Scientist: A phenylalanine juts from a strand in the middle of this site, with acidic loop residues off to one side. The protein is LolB, the outer membrane lipoprotein insertase from Paraglaciecola, and our binder is a 90-residue helical miniprotein.

The target: MFIFVLSSCATQQIPEVKLQIDVHQLKLAEQKNWLLKGKIGFKSDTKKQSANLRWQQSFSEYQLNLTTIIGTSILKMFGSDQFSTLITDDDTYTDTNASILISRVTGWELPVESLQFWVKGQHGAYDQITLSEQGWVTQLIPDCNHCENWIIDYDDYQIVEDIWLPHKITLNNQSNNSQLLIKVNTWSLK

The starting binder: MSLEEAKEAFRRFKRAFREFVEPKMQRFWRLRRFLRELRESGGDGELVEEAEKAYDKPAREFLEFIQRFQRFFQSFEKLLKKKEEKEENQ

Modelled complex:
Amino acid sequence: MFIFVLSSCATQQIPEVKLQIDVHQLKLAEQKNWLLKGKIGFKSDTKKQSANLRWQQSFSEYQLNLTTIIGTSILKMFGSDQFSTLITDDDTYTDTNASILISRVTGWELPVESLQFWVKGQHGAYDQITLSEQGWVTQLIPDCNHCENWIIDYDDYQIVEDIWLPHKITLNNQSNNSQLLIKVNTWSLK
Amino acid sequence: MSLEEAKEAFRRFKRAFREFVEPKMQRFWRLRRFLRELRESGGDGELVEEAEKAYDKPAREFLEFIQRFQRFFQSFEKLLKKKEEKEENQ
């Protein structure tokens, strides 16, 4: 069996040239507008749930839609740095803290303000990171207020419009042993 | 009006409110996105500022509108729960 057969068995994409971490991070930070379509799963000691995810980001503003596997709406959230509005079939809520709204409706601890950066593999200046042999972040341990219990693992990097983006993001909350798993079907950059 | 009738009327009202709010939130979101694209493209700063001022007031008023109804819904829901508990104790 040749190496080519192994490569055709769903192997990880490999860049021709090893990435430079500072250059890659700059490219990630420059992506102010993007659309993520995929699935999100939540697991804790007491529940295991999943949904289809559509996340459109425009600078500090976003629209996050969760639907069931058959496409019925679970929630739609319009968020900004000033307020968030969450809409379900029967209810409409507002709050300045988007994470509180999601938690009250789903029971998920979803750190929305940080997740808009973490989902791309973007880290803060003082975060602890682990790099792959290819030069992208595979683990991030955040160093920010109220985020010290998070560990983020990245996998399945693929090139999207000349930018390497993760397609599997695992957020582990060590304070309560819960996990969020995001599996990306499609990234769209603008 | 019976408890069950009141609960159903409340549910229909919340749904009608949501059906009013959701498309308007989508329109405000799209307009805000266009304004940000204009600012980032290096357009006329005074023109962009004027457009942002024209956007800000109706957007804030719409948010306040939603918040007033949110408070109303919360209060009415509490009244329904108290009435339900009273009937269960009978």

Colleague: That is the target's F78, and the binder's first helix lies across it while the second reaches target F83 and T94. Every structure and outcome here comes from prediction, with no binding measured. Each step is compared with the incumbent, the best design so far.

Scientist: Does V21I with M25G make the binder less effective?

Colleague: Yes, far less effective, by prediction. Binder M25 rests on target F78 and T85, while V21 only grazes target I87 and T92. The variant has no reliable placement, so its contacts are unknown. Glycine removes the side chain and tends to loosen helices, making it the likelier culprit.

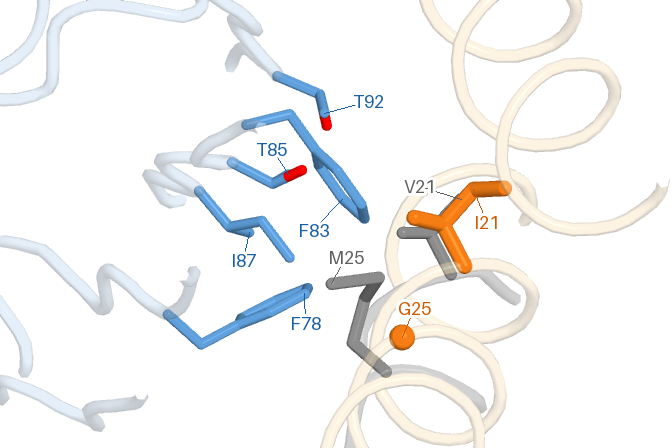
M25G and V21I beside target F78, T85, I87 and T92, with old side chains gray, new ones orange and target residues blue. Only one of the repeated predictions is pictured each time, with dashes for its possible hydrogen bonds; only those that persist from model to model count as bonds in the text.

Scientist: Suppose we introduce R11L and K14G. What happens to binding?

Colleague: Predicted binding falls sharply, leaving no dependable model of the complex. Binder K14 forms a salt bridge with target D91, and R11 brushes target D90. Removing positive charge opposite this acidic loop plausibly hurts, as might another glycine in the helix.

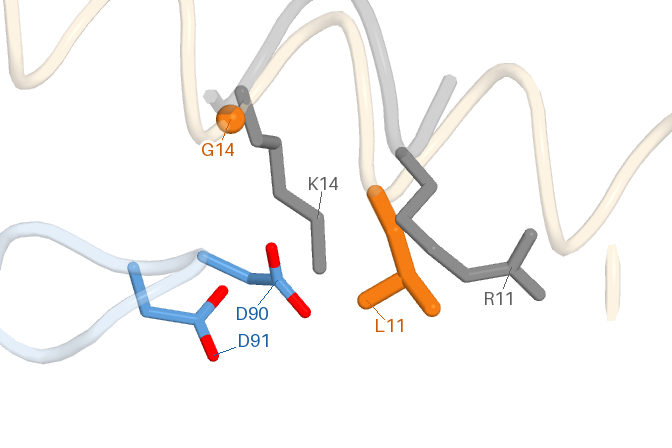
K14G and R11L near target D90 and D91, overlaid on the earlier pose.

Scientist: Gain, loss or no change from E22Q with E40R?

Colleague: A large predicted loss, with the binder's position unresolved. Binder E22 lies against target I87 and pairs with target K76, while E40 touches target F59. Glutamine keeps glutamate's shape but cannot make a salt bridge. That may explain it, though E40R could contribute.

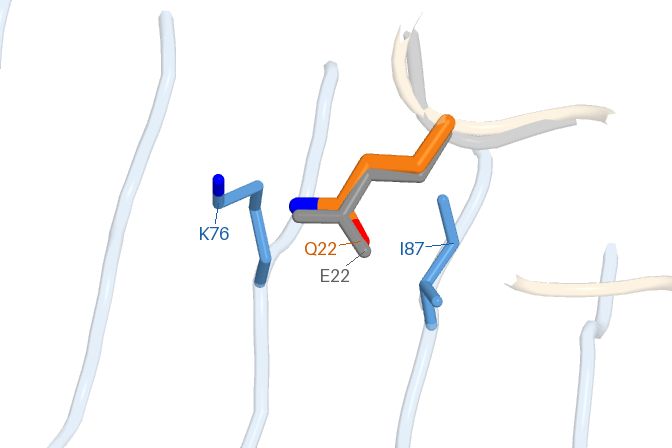
E22Q near target K76 and I87, overlaid on the earlier pose.

Scientist: What do R11S, V21I, R36H and L63N do to the strength of the complex?

Colleague: They weaken it in the prediction, and no trustworthy arrangement emerges. Binder R36 lies on target F59 and bridges to target E61; histidine is shorter and mostly neutral. Binder L63 covers target F83, which should suit polar asparagine less. R11 and V21 hardly meet the target, but I can't apportion blame.

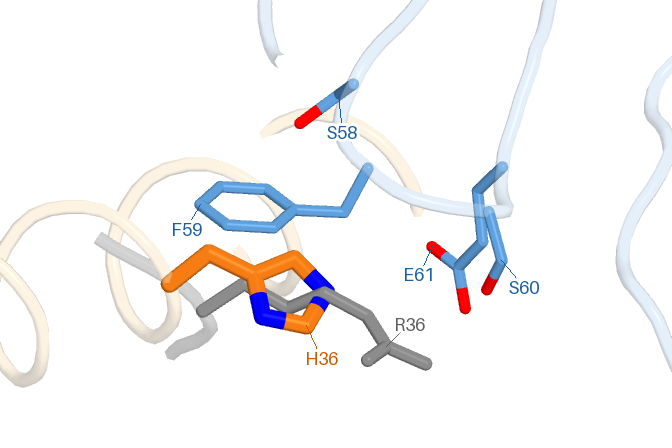
R36H beside target S58, F59 and E61.

Scientist: Give me a call on R11D with M25L: keep, cut or indifferent?

Colleague: Cut; predicted binding is much worse, and the placement is uncertain. Aspartate at binder position 11 would face the like charge of target D90. Leucine stays hydrophobic, but its branched shape may fit target F78 and T85 less well than flexible methionine.

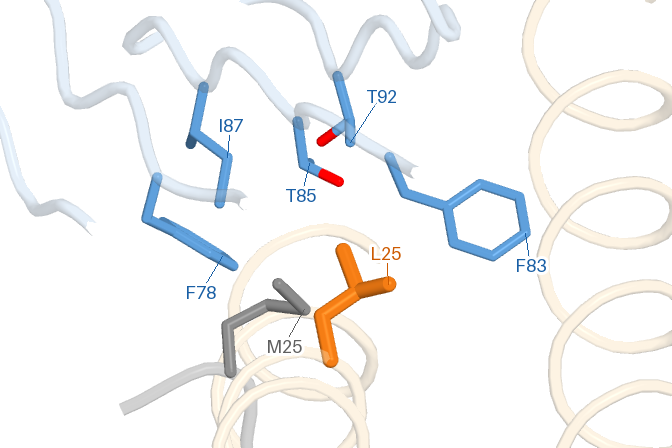
M25L beside target F78, F83 and T85.

Scientist: Do R18K, E22R, Q26T and R32K raise, lower or preserve binding?

Colleague: They lower predicted binding greatly, with no clear docking to inspect. Binder R18 lies along target I87 and hydrogen bonds to the backbone of target D89. Binder Q26 bonds to target Q63, and R32 pairs with target E61. The lysines preserve charge and threonine shortens the reach, but E22R looks most suspect because it sets a positive charge against target K76.

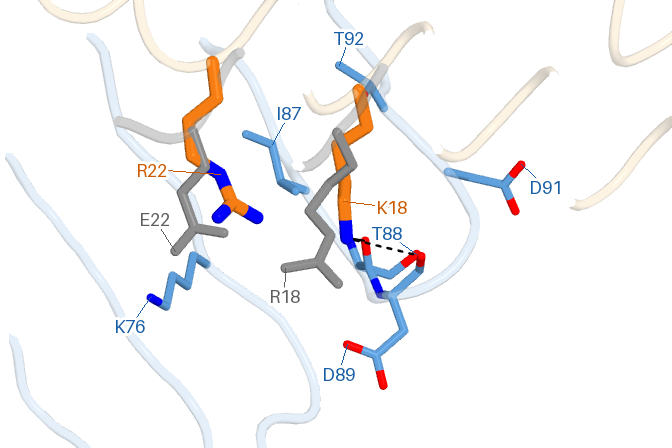
R18K and E22R near target K76, I87 and D89.

Scientist: Do R18Y, Q26E, R33K and E40K make the binder less effective?

Colleague: Yes, far less in the model, which cannot settle on a placement. Tyrosine removes binder R18's charge beside the acidic loop. Glutamate puts a charge where binder Q26 touches target F78. R33K keeps a like charge near target K190, and E40K reverses one beside target F59. Any of these might contribute.

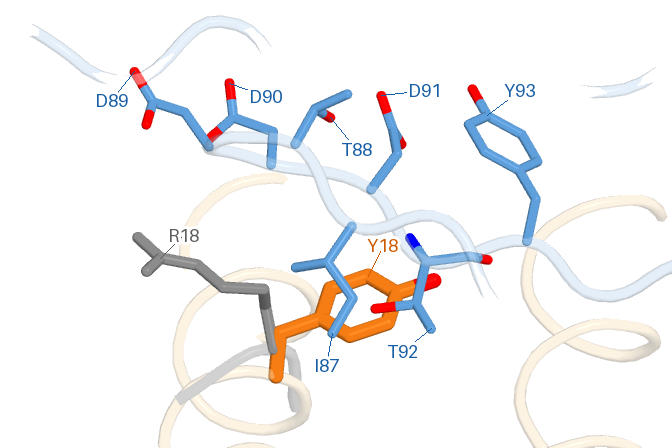
R18Y near target I87, D89 and D91, overlaid on the earlier pose.

Scientist: Say we introduce K14H, W29Y, E40F and I66Y. What happens?

Colleague: Predicted binding drops steeply, and the new contacts can't be read reliably. Binder W29 spreads over target Q56, Y62, Q63 and F78, which tyrosine's smaller ring may cover poorly. Histidine probably forfeits the salt bridge to target D91, and the other changes add bulk beside target F59 and T94.

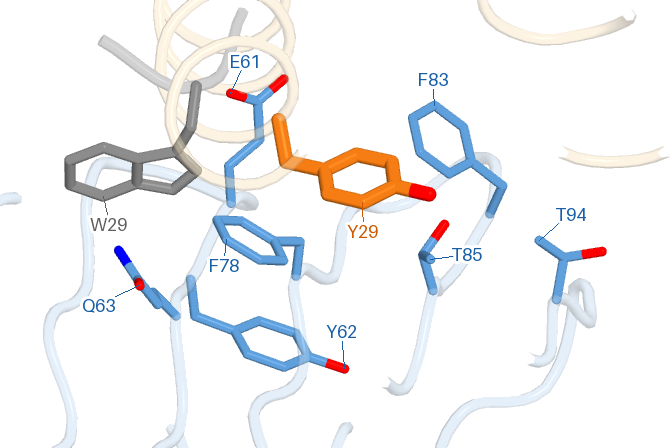
W29Y near target Y62, Q63 and F78, overlaid on the earlier pose.

Scientist: Gain, loss or no change from R33Q, S41A, Q67K and Q74E?

Colleague: A predicted gain, making this the incumbent. Binder R33 sat near the like charge of target K190; neutral Q33 instead hydrogen bonds to target S58. Binder K67 keeps the contact with target T94 and adds F83, while W29 trades target F78 for S58. Positions 41 and 74 make no lasting contact before or after. Relieving repulsion is a plausible reason, though R33Q isn't tested alone.

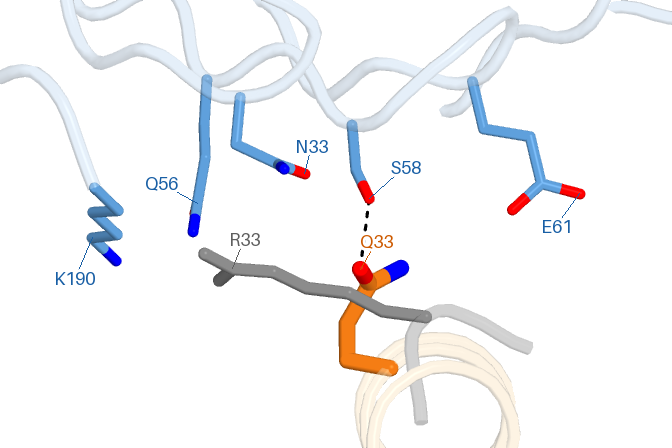
R33Q near target Q56, S58, E61 and K190.

Scientist: What do E22I, W29H and Q33H do to the complex?

Colleague: They weaken it greatly in the prediction, leaving no credible binding geometry. Isoleucine cannot pair with target K76 as binder E22 does. Histidine offers much less surface than binder W29, and at position 33 it may miss the bond to target S58.

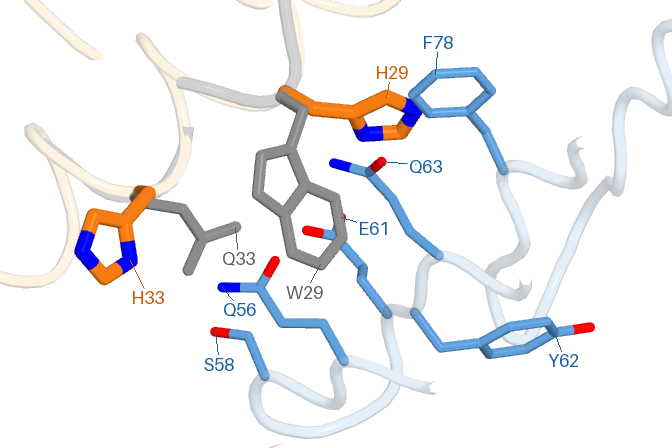
W29H and Q33H near target Q56, S58, Y62 and Q63, overlaid on the earlier pose.

Scientist: Your call on F17S, E22Q and R36H?

Colleague: Cut; computed binding is far worse, and the binder's location is unclear. Serine removes the ring that binder F17 lays on target T92. The other changes threaten the salt bridges to target K76 and E61, so the damage may be spread along the helix.

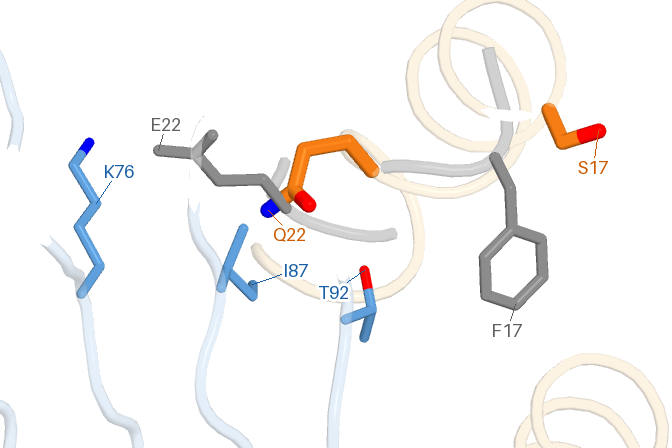
E22Q and F17S near target K76, I87 and T92, overlaid on the earlier pose.

Scientist: Do R32K and A59L raise, lower or preserve binding?

Colleague: They raise predicted binding, and both carry forward. Binder K32 lies against target E61 without arginine's salt bridge. Binder L59 reaches target F83, which alanine did not. Binder M25 also gains target F83, V21 settles on T92 and R11 on D90, while K67 leaves F83 and W29 leaves S58. Better hydrophobic cover of F83 may outweigh the lost bridge, though the changes aren't separated.

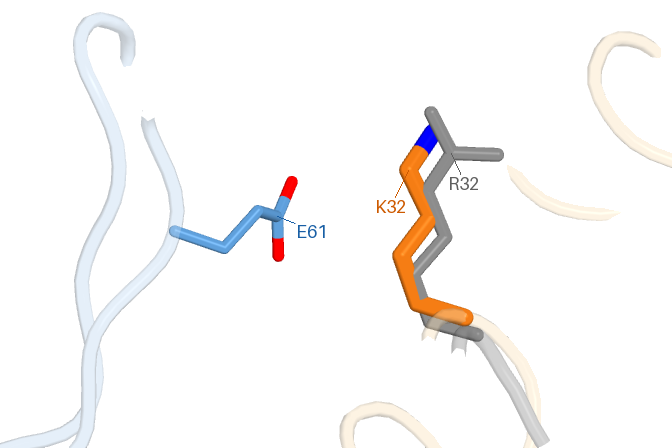
R32K beside target E61.

Scientist: Does E22Q with L63M make the binder less effective?

Colleague: Yes, predicted to be far less effective, with no dependable fit. Methionine is usually a mild substitute for a leucine like binder L63 on target F83. Every variant lacking binder E22 has fared badly, which points to its pairing with target K76, although it never changes alone.

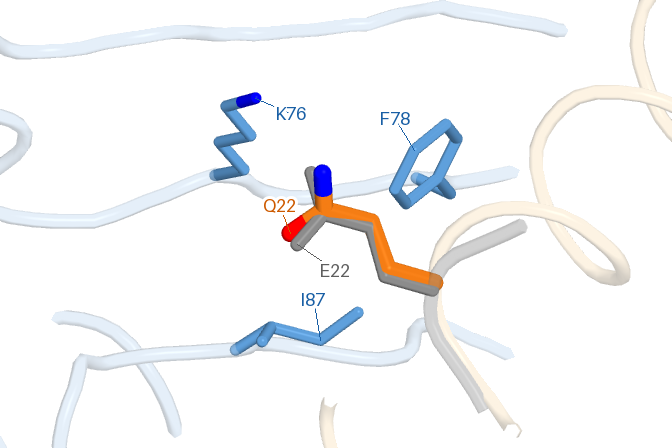
E22Q beside target K76, F78 and I87.

Scientist: Suppose we introduce R18H and R36V. What happens to binding?

Colleague: It decreases sharply in the prediction. Binder H18 still touches target I87 and D89, but loses the salt bridge R18 now makes with D89, and its backbone bond moves to target T88. Binder V36 keeps the contact with target F59. Binder R11 leaves target D90, and K67 loses a backbone bond to target T94. Touching the loop seems a poor substitute for matching its charge, though V36 may share the blame.

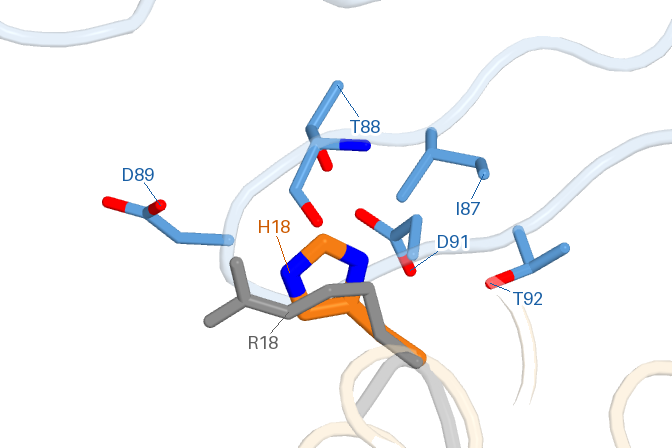
R18H beside target I87, T88 and D89.

Scientist: Gain, loss or no change from R11K, E19D and E40A?

Colleague: A predicted gain, so this becomes the incumbent. Binder K11 only skims target D90, giving up the salt bridge R11 had acquired. Position 19 stays clear of the target, and A40 drops a marginal contact with target F59. These contacts don't explain the gain. It may come indirectly, since binder W29 returns to target S58 and R36 bonds to that residue's backbone.

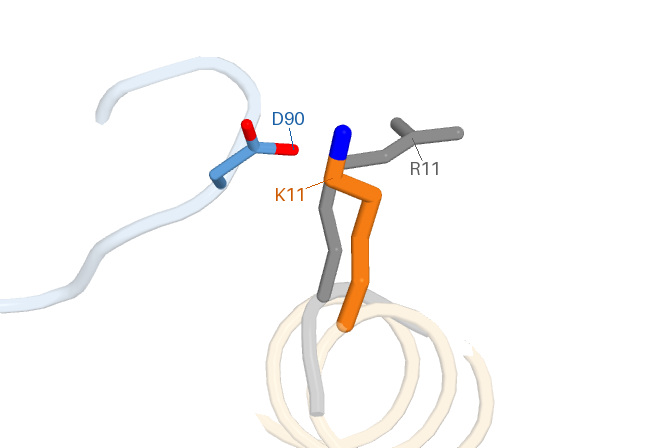
R11K beside target D90.

Scientist: What do R18V and M25W do to the strength of the complex?

Colleague: They are predicted to weaken it greatly, and the binder shifts. Binder V18 touches target T85, I87 and T92 but abandons D89. Binder W25 keeps target F78 and F83, leaves T85, reaches E61 and G79, and bonds to Q63. Despite other new contacts, binder R15 loses its bridge to target D90, and F17 and V21 leave target T92. Extra bulk and a lost anchor may together pull the helix out of register.

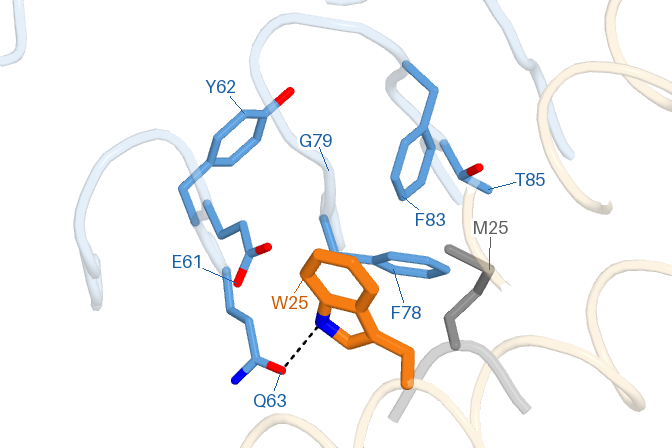
M25W among target E61, Q63, F78 and F83.

Scientist: Keep, cut or indifferent on F20I with E49A?

Colleague: Indifferent; predicted binding is about flat, so the incumbent stays. Neither binder position holds a contact with the target before or after, which probably explains the tolerance.

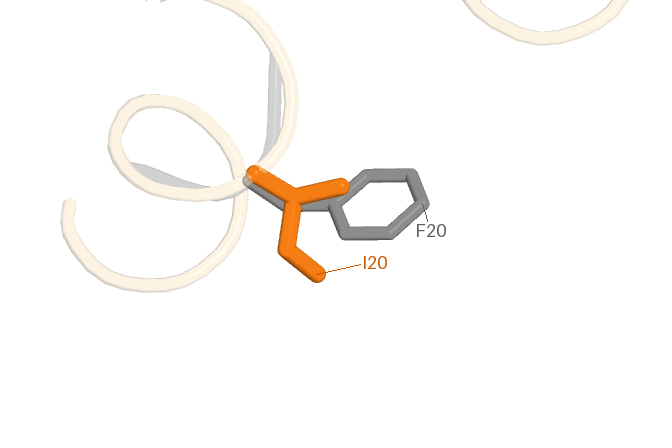
F20I, with no target residue near enough to draw.

Scientist: Which design comes out best overall?

Colleague: The one carrying R11K, E19D, R32K, R33Q, E40A, S41A, A59L, Q67K and Q74E. It is predicted to bind far better than the start, with a confidently modelled interface.

Its sequence: MSLEEAKEAFKRFKRAFRDFVEPKMQRFWRLKQFLRELRAAGGDGELVEEAEKAYDKPLREFLEFIKRFQRFFESFEKLLKKKEEKEENQ

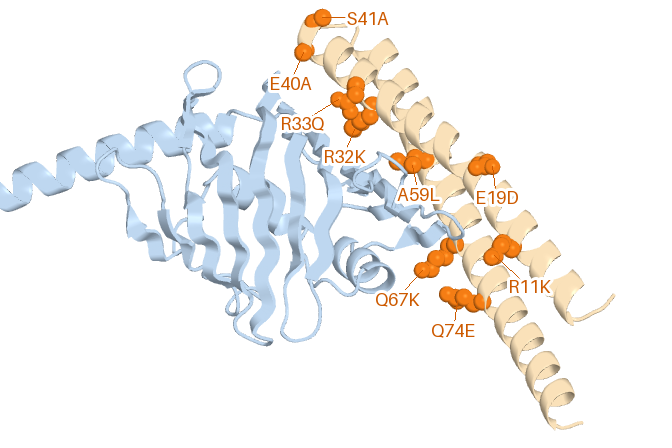
The final complex, with the target pale blue, the binder pale orange and side chains that differ from the start as orange spheres.

Scientist: So what does this target want from a binder?

Colleague: The predictions favor matched charges around a hydrophobic centre, though the changes come in groups, so individual roles are inferred. Binder K14, R15 and R18 supply positive charge to target D91, D90 and D89. Binder E22 supplies negative charge to target K76, and R36 pairs with target E61. In the final model, binder E74 also pairs with target R104.

In the centre, they favor flexible M25 over target F78 and T85, broad W29 over target Y62 and Q63, and leucines at binder positions 59 and 63 against target F83. Binder F17 and V21 cover target T92. Neutral glutamines at 26 and 33 bond to target Q63 and S58, while binder K67 and Q70 bond to the backbone of target T94.

They weigh against removing the charge at binder positions 14, 18 or 22, shrinking W29, replacing M25, putting glycine in the first helix, or holding a positive side chain near target K190.